# Designing a minibinder against ribosomal protein uL6

An isoleucine flanked by glycines marks a loop on the target, the alpha-beta domain-containing large ribosomal subunit protein uL6 from an Armatimonadota bacterium. A helical minibinder of 66 residues lies against this loop and the strands and loops nearby.

Target sequence: MVEGVSKGFNKELEIVGIGYRAQKVGEKVVLQVGYSHKVEIVPISGVSVNVTEPQRISVQGIDKQLVGDVAAKIRAVRPPDRYKGKGIRYAGERVRLKPGKSGKVGAKR

Starting binder: SAAEERWWRRDAAMMRRLIERREDLADVREGLEVLREMGEEHPRVMRAYLRLRRMFEAAEAELANQ

Predicted structure:
Amino acid sequence: MVEGVSKGFNKELEIVGIGYRAQKVGEKVVLQVGYSHKVEIVPISGVSVNVTEPQRISVQGIDKQLVGDVAAKIRAVRPPDRYKGKGIRYAGERVRLKPGKSGKVGAKR
Amino acid sequence: SAAEERWWRRDAAMMRRLIERREDLADVREGLEVLREMGEEHPRVMRAYLRLRRMFEAAEAELANQ
């Protein structure tokens, strides 16, 4: 006998940046990620979006593609920038950063 | 909550470091506005905001004299 209650799929996101955060407000997730307005993520059937920490979002559901699509939409709100990595990324995503603009090169090694 | 407390304390500490280094002050200004908003509902956060705001204003004034 298989005790087969599937917990579904989970995709976690991280928010990076000073003042950037997510909050769960009722059923919505509200993002403060550097725009002049807050961005609301409205729940859809079959996908749960939760805030485990202000900088960590969990997307869960039984349909892997739908979970991935919602997670990708959340990341697309503010993808990581190339200079400081500010934005929303998948947990564990490596973000290649452009070297800082600088006339100070004395520490080239 | 405990998670929110850890977050804003970490955010405030990063802002303090950036202010001390005179780095990324535009980012600090944005972060201070979020901290001020939080502080309207949380006295501990408001106190941290006010301390950071004073440091930030002093740093900006110093740079304006260069």

All structures and binding effects here come from computer prediction, not from experiment. Each candidate carries one substitution in the binder and is compared with the incumbent, the best design so far.

## Glu30Arg

Q: Glu30, in the binder's second helix, only grazes target Gly34 and Lys86. What does arginine do here?

A: It is predicted to improve binding and joins the incumbent. Arg30 hydrogen-bonds to the backbone of Gly34, probably helped by its long reach and hydrogen-bond donors.

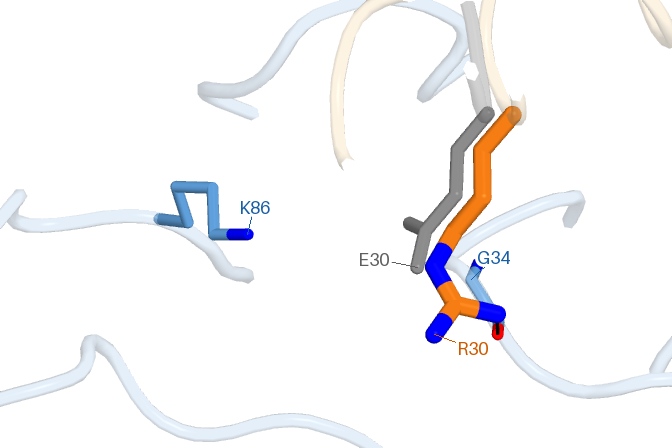
Glu30Arg near Gly34 and Lys86, with the old side chain gray, the new one orange and target residues blue. In every panel, a dashed line is a polar contact in that particular model; the discussion ignores those that don't recur across predictions.

## Asp24Glu

Q: Asp24, in a binder loop, forms a salt bridge with target Lys84. How does a longer acid fare?

A: The predicted loss is large, and the model cannot place the binder reliably. Since the charge is unchanged, the geometry of aspartate may matter.

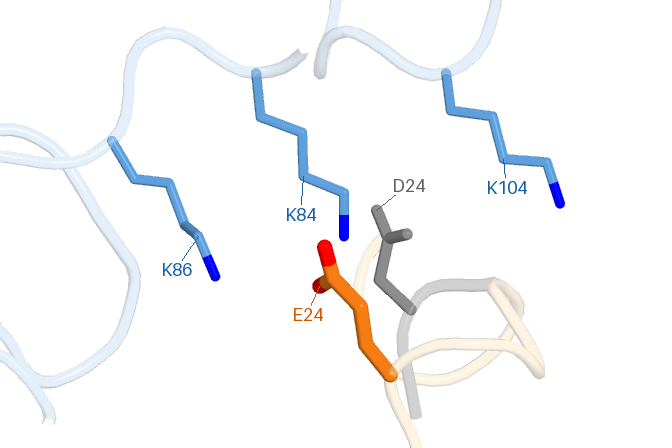
Asp24Glu, overlaid on the incumbent's pose, near target Lys84, Lys86 and Lys104.

## Val34Ser

Q: The binder's Val34, in the second helix, rests against target Gly19. What happens with serine?

A: It ranks far worse, with no dependable binding arrangement. Small, polar serine probably cannot cover the glycine as valine's methyl groups do.

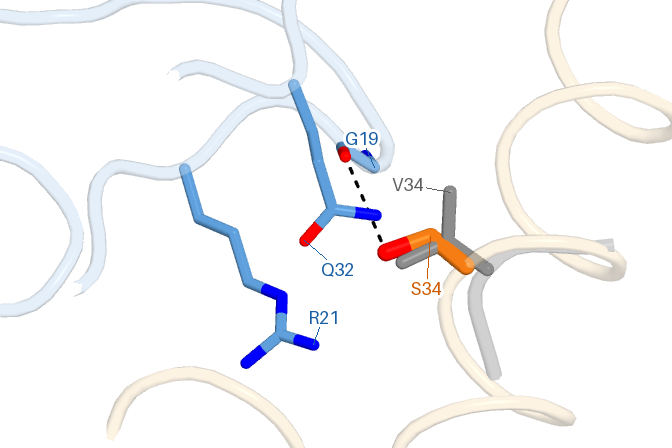
Val34Ser near target Gly19, Arg21 and Gln32.

## Asp11Glu

Q: Asp11, in the first helix, touches target Ile18 and hydrogen-bonds to the Gly19 backbone. What does lengthening it do?

A: Glutamate comes out ahead in the prediction and is kept. The contacts are the same and do not explain the gain, though a longer chain may reach the backbone more comfortably.

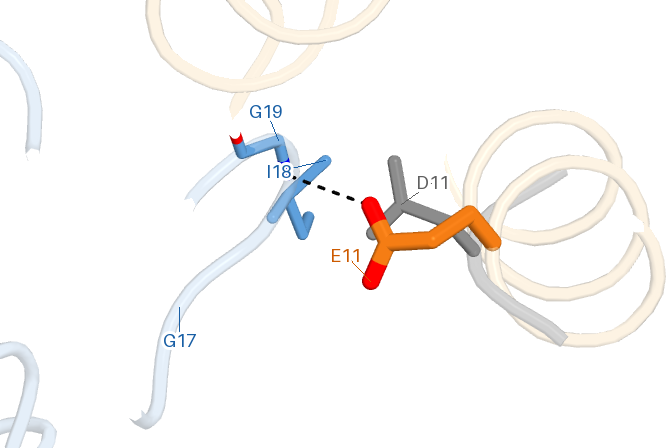
Asp11Glu beside target Gly17, Ile18 and Gly19.

## Glu11Gln

Q: Glu11 meets target Ile18 and the Gly19 backbone. How does its neutral amide counterpart compare?

A: Glutamine is predicted to be advantageous and enters the incumbent. It still touches Ile18 and now hydrogen-bonds to the backbone of both Gly17 and Gly19, plausibly because an amide can donate as well as accept. The gain comes even though binder Trp7 loses contact with Gly19 and Arg30 loses its bond to Gly34.

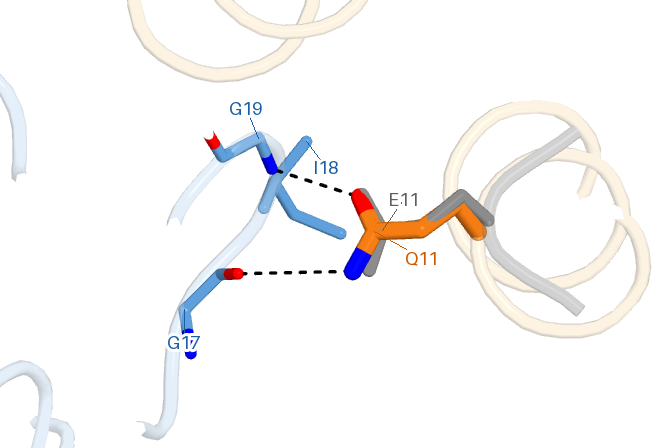
Glu11Gln beside target Gly17, Ile18 and Gly19.

## Gln11Leu

Q: Gln11 bonds to the target backbone on either side of Ile18, which it also touches. What about nonpolar leucine?

A: It is predicted to impair binding severely. Leucine keeps the Ile18 contact but cannot make the hydrogen bonds, the likely cause. Elsewhere, binder Trp7 bonds to Gln55 and Asp27 touches Ile18, while Met38 leaves Arg21.

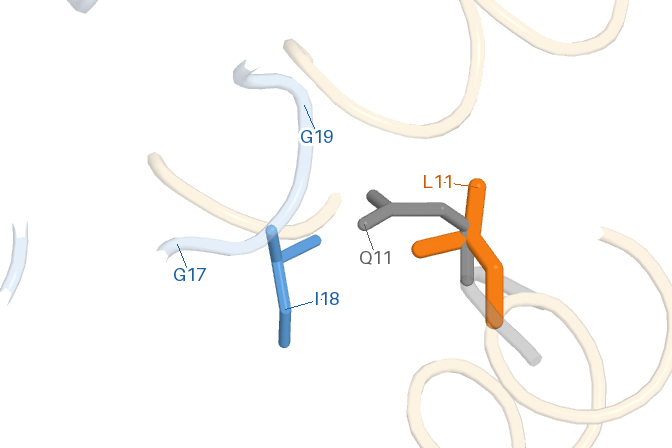
Gln11Leu beside target Gly17, Ile18 and Gly19.

## Trp7Met

Q: Trp7, in the first helix, lies against target Arg21, Pro54 and Gln55. How does methionine perform?

A: It falls far behind in the prediction, and the binder's placement becomes uncertain. A thin, flexible chain probably cannot replace the broad ring.

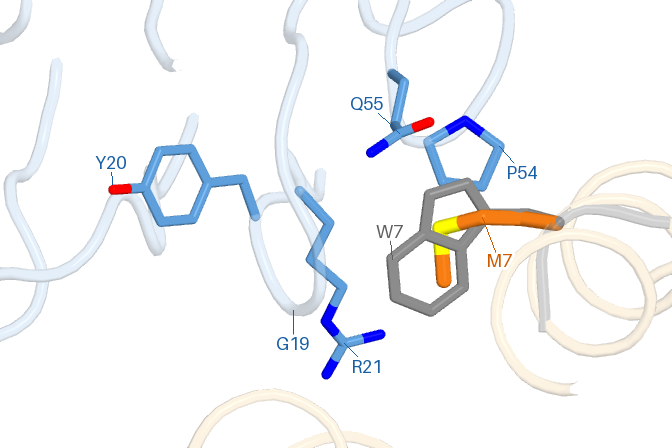
Trp7Met among target Gly19, Arg21, Pro54 and Gln55.

## Glu23Gly

Q: Glu23, in a binder loop, has no consistent target contact. What follows from removing its side chain?

A: Glycine is predicted to be tolerated, with no clear gain, so the incumbent stays. It makes no consistent contact either, which may explain the indifference. Binder Arg30 now touches target Tyr20.

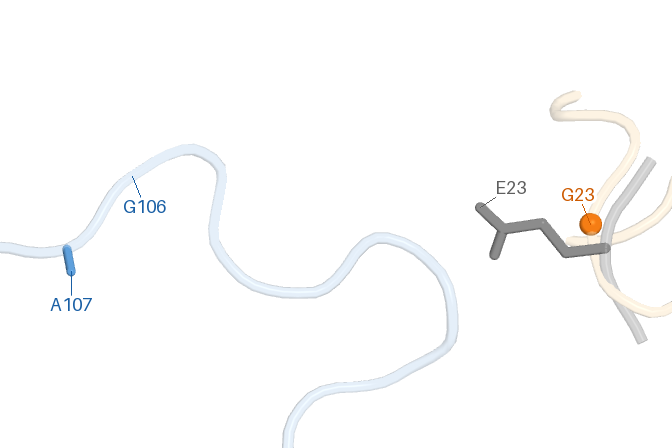
Glu23Gly near target Gly106 and Ala107.

## Ala3Ser

Q: Ala3, early in the first helix, touches target Glu53. What does an added hydroxyl do?

A: The candidate ranks about level and is not adopted. Serine keeps the contact, suggesting that either small side chain fits.

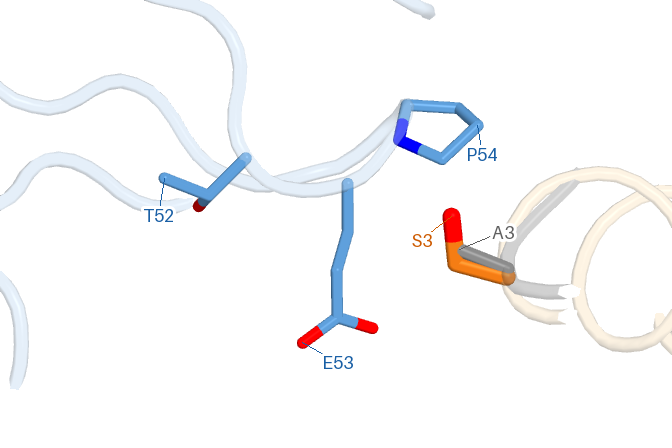
Ala3Ser near target Thr52, Glu53 and Pro54.

## Met14Arg

Q: Met14, in the first helix, leans on target Ile18. How does charged arginine compare?

A: Predicted binding hardly changes, and methionine stays. Arginine also touches Ile18, presumably through the hydrocarbon part of its chain.

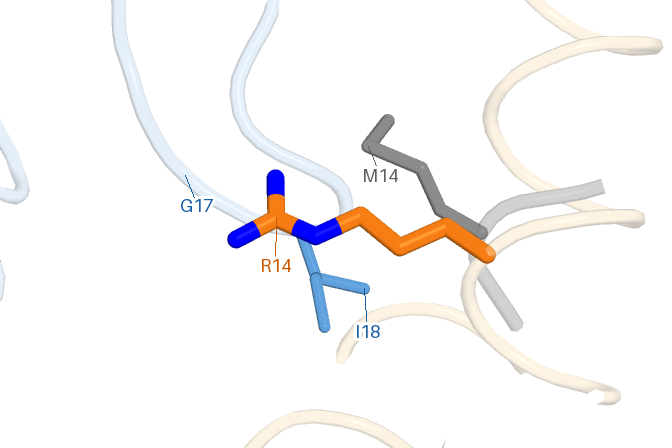
Met14Arg beside target Gly17 and Ile18.

## Asp27Tyr

Q: Asp27, in the second helix, forms salt bridges with target Lys84 and Lys86. What happens with tyrosine?

A: It is predicted to be highly damaging, leaving no trustworthy model of the complex. The missing charge, the added bulk or both could be responsible.

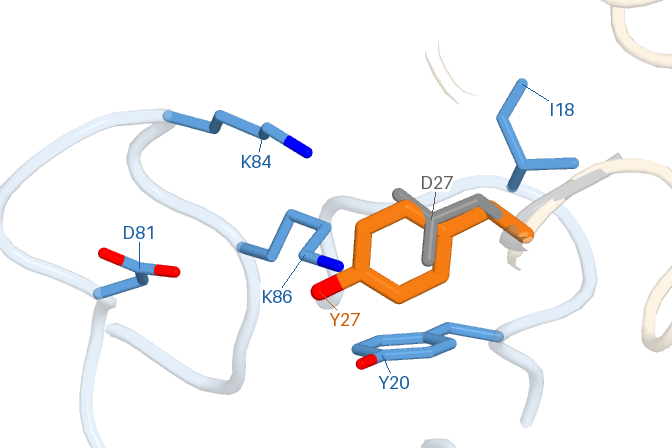
Asp27Tyr, overlaid on the incumbent's pose, near target Tyr20, Lys84 and Lys86.

## Asp24Lys

Q: Asp24 pairs with target Lys84. What does reversing its charge do?

A: This candidate ranks far worse. Lys24 touches Lys84, bringing positive charges together, so repulsion probably replaces attraction. Binder Trp7 regains contact with Gly19, without rescuing the design.

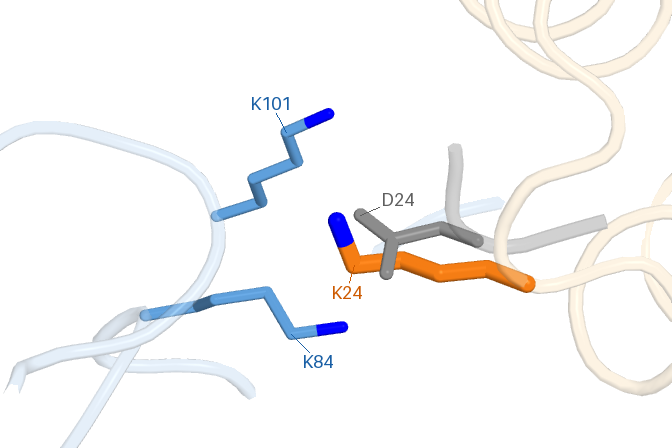
Asp24Lys near target Lys84 and Lys101.

## Glu37Trp

Q: In the incumbent, Glu37 of the second helix forms salt bridges with target Arg21 and Lys38 and hydrogen-bonds to Gln32. How does tryptophan fare?

A: It brings a large predicted loss. The ring merely brushes Gln32 and Lys38, and losing the polar network is the likely reason.

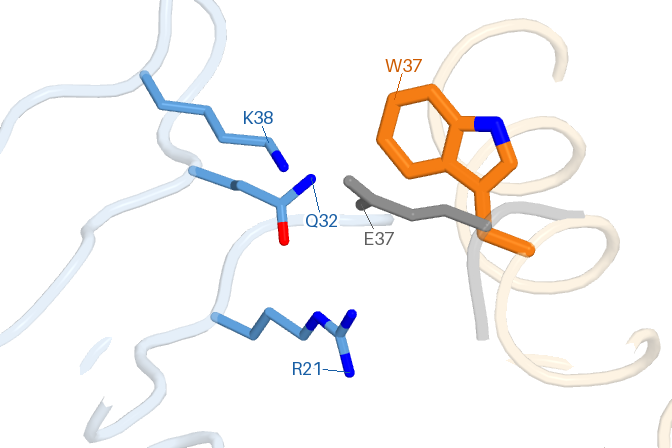
Glu37Trp near target Arg21, Gln32 and Lys38.

## Trp7Asp

Q: Trp7 spans target Arg21, Pro54 and Gln55. What about a short acid near that arginine?

A: Aspartate comes out far behind in the prediction. It touches only Pro54, and binder Gln11 loses contact with Ile18. As with methionine, the ring's surface is probably what is missing.

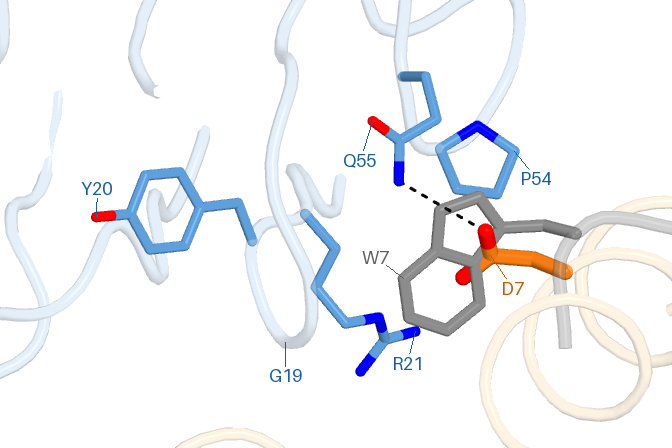
Trp7Asp among target Gly19, Arg21, Pro54 and Gln55.

## Gln11Lys

Q: Gln11 bonds to the backbone of target Gly17 and Gly19. How does lysine, another donor, compare?

A: The prediction shows a steep loss. Lysine only skims Gly17, and binder Leu18 parts from target Ile18, although Trp7 gains a hydrogen bond to Gln55. Lysine cannot accept hydrogen bonds, unlike aspartate, glutamate and glutamine, which may explain why it fares like leucine.

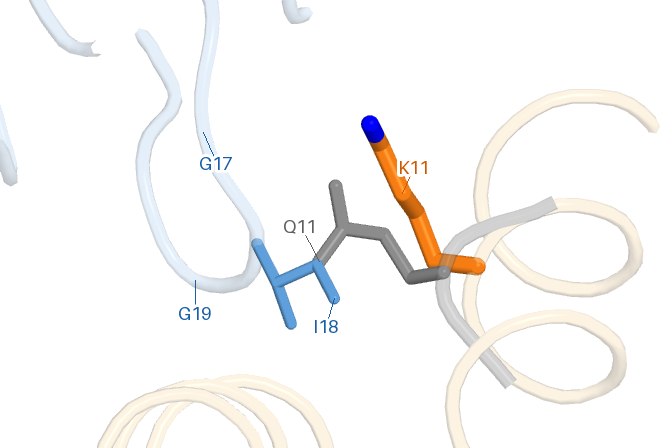
Gln11Lys beside target Gly17, Ile18 and Gly19.

## Asp24Gln

Q: Asp24 supplies a negative charge to target Lys84. What does a neutral amide do?

A: It ranks worse, though less drastically than glutamate or lysine. Gln24 touches Lys84 without a salt bridge, the probable cost, while binder Trp7 picks up Gly19 and Asp27 picks up Ile18. The contacts do not explain why glutamine outdoes glutamate.

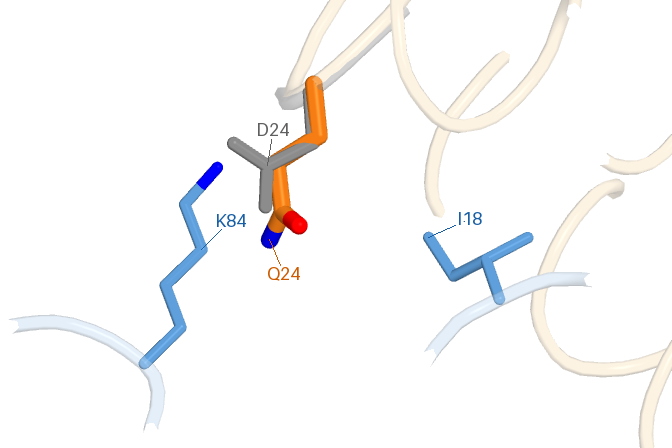
Asp24Gln near target Ile18 and Lys84.

## Gly31Ala

Q: Gly31, in the second helix, makes only glancing contact with target Ile18 and Gly19. What does a methyl group change?

A: Alanine is predicted to be tolerated but does not displace the incumbent. It settles against Ile18, and binder Glu4 touches Pro54, while Met38 loses Arg21. These shifts may cancel out.

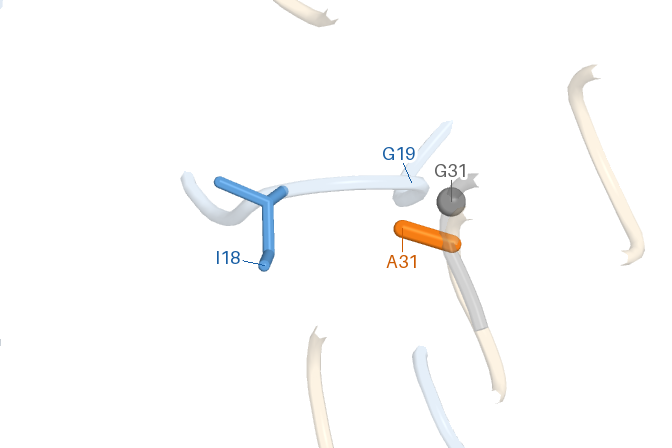
Gly31Ala beside target Ile18 and Gly19.

## Met14Gln

Q: Met14 contacts target Ile18. How does a polar chain of similar length perform?

A: The prediction is essentially a tie, so methionine remains. Glutamine keeps the contact, as arginine does, suggesting that this position accepts various long side chains.

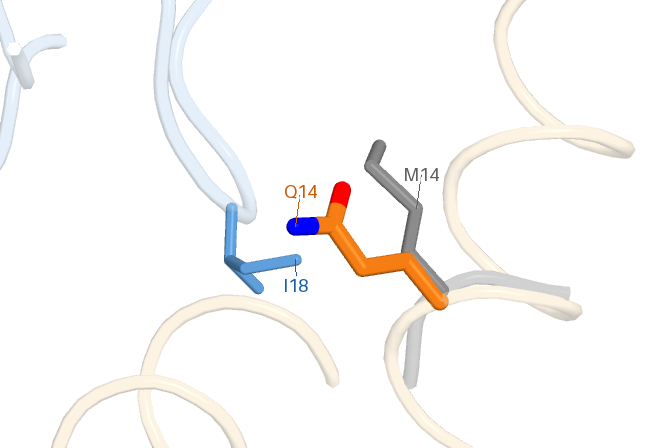
Met14Gln beside target Ile18.

## The resulting design

The best design is the Glu11Gln candidate, which carries Glu30Arg and, by way of glutamate, Asp11Gln. It ranks far better than the start, and its interface is predicted with confidence.

Final binder: SAAEERWWRRQAAMMRRLIERREDLADVRRGLEVLREMGEEHPRVMRAYLRLRRMFEAAEAELANQ

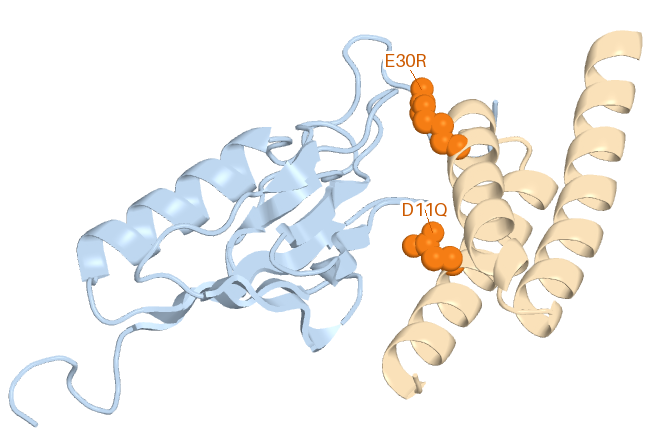
The final complex, with the target pale blue, the binder pale orange and side chains that differ from the start as orange spheres.

## What this target wants from a binder

The predictions favor glutamine at binder position 11, bonding to the target backbone on both sides of Ile18. Binder Met14, Met15 and Leu18 also contact that isoleucine, though 15 and 18 are untested. Position 7 favors a broad tryptophan ring against Arg21, Pro54 and Gln55, and position 34 favors nonpolar valine over serine against Gly19.

The target's positive charges favor acidic partners: Asp24 for Lys84, Asp27 for Lys84 and Lys86, and Glu37 for Arg21 and Lys38. Arginine is preferred to glutamate at 30, although its backbone bond does not persist in the final model. Positions 3, 14, 23 and 31 tolerate the substitutions tried.

The predictions argue against shrinking Trp7, placing leucine or lysine at 11, putting aromatic rings at 27 or 37, and replacing Asp24, even with another acid.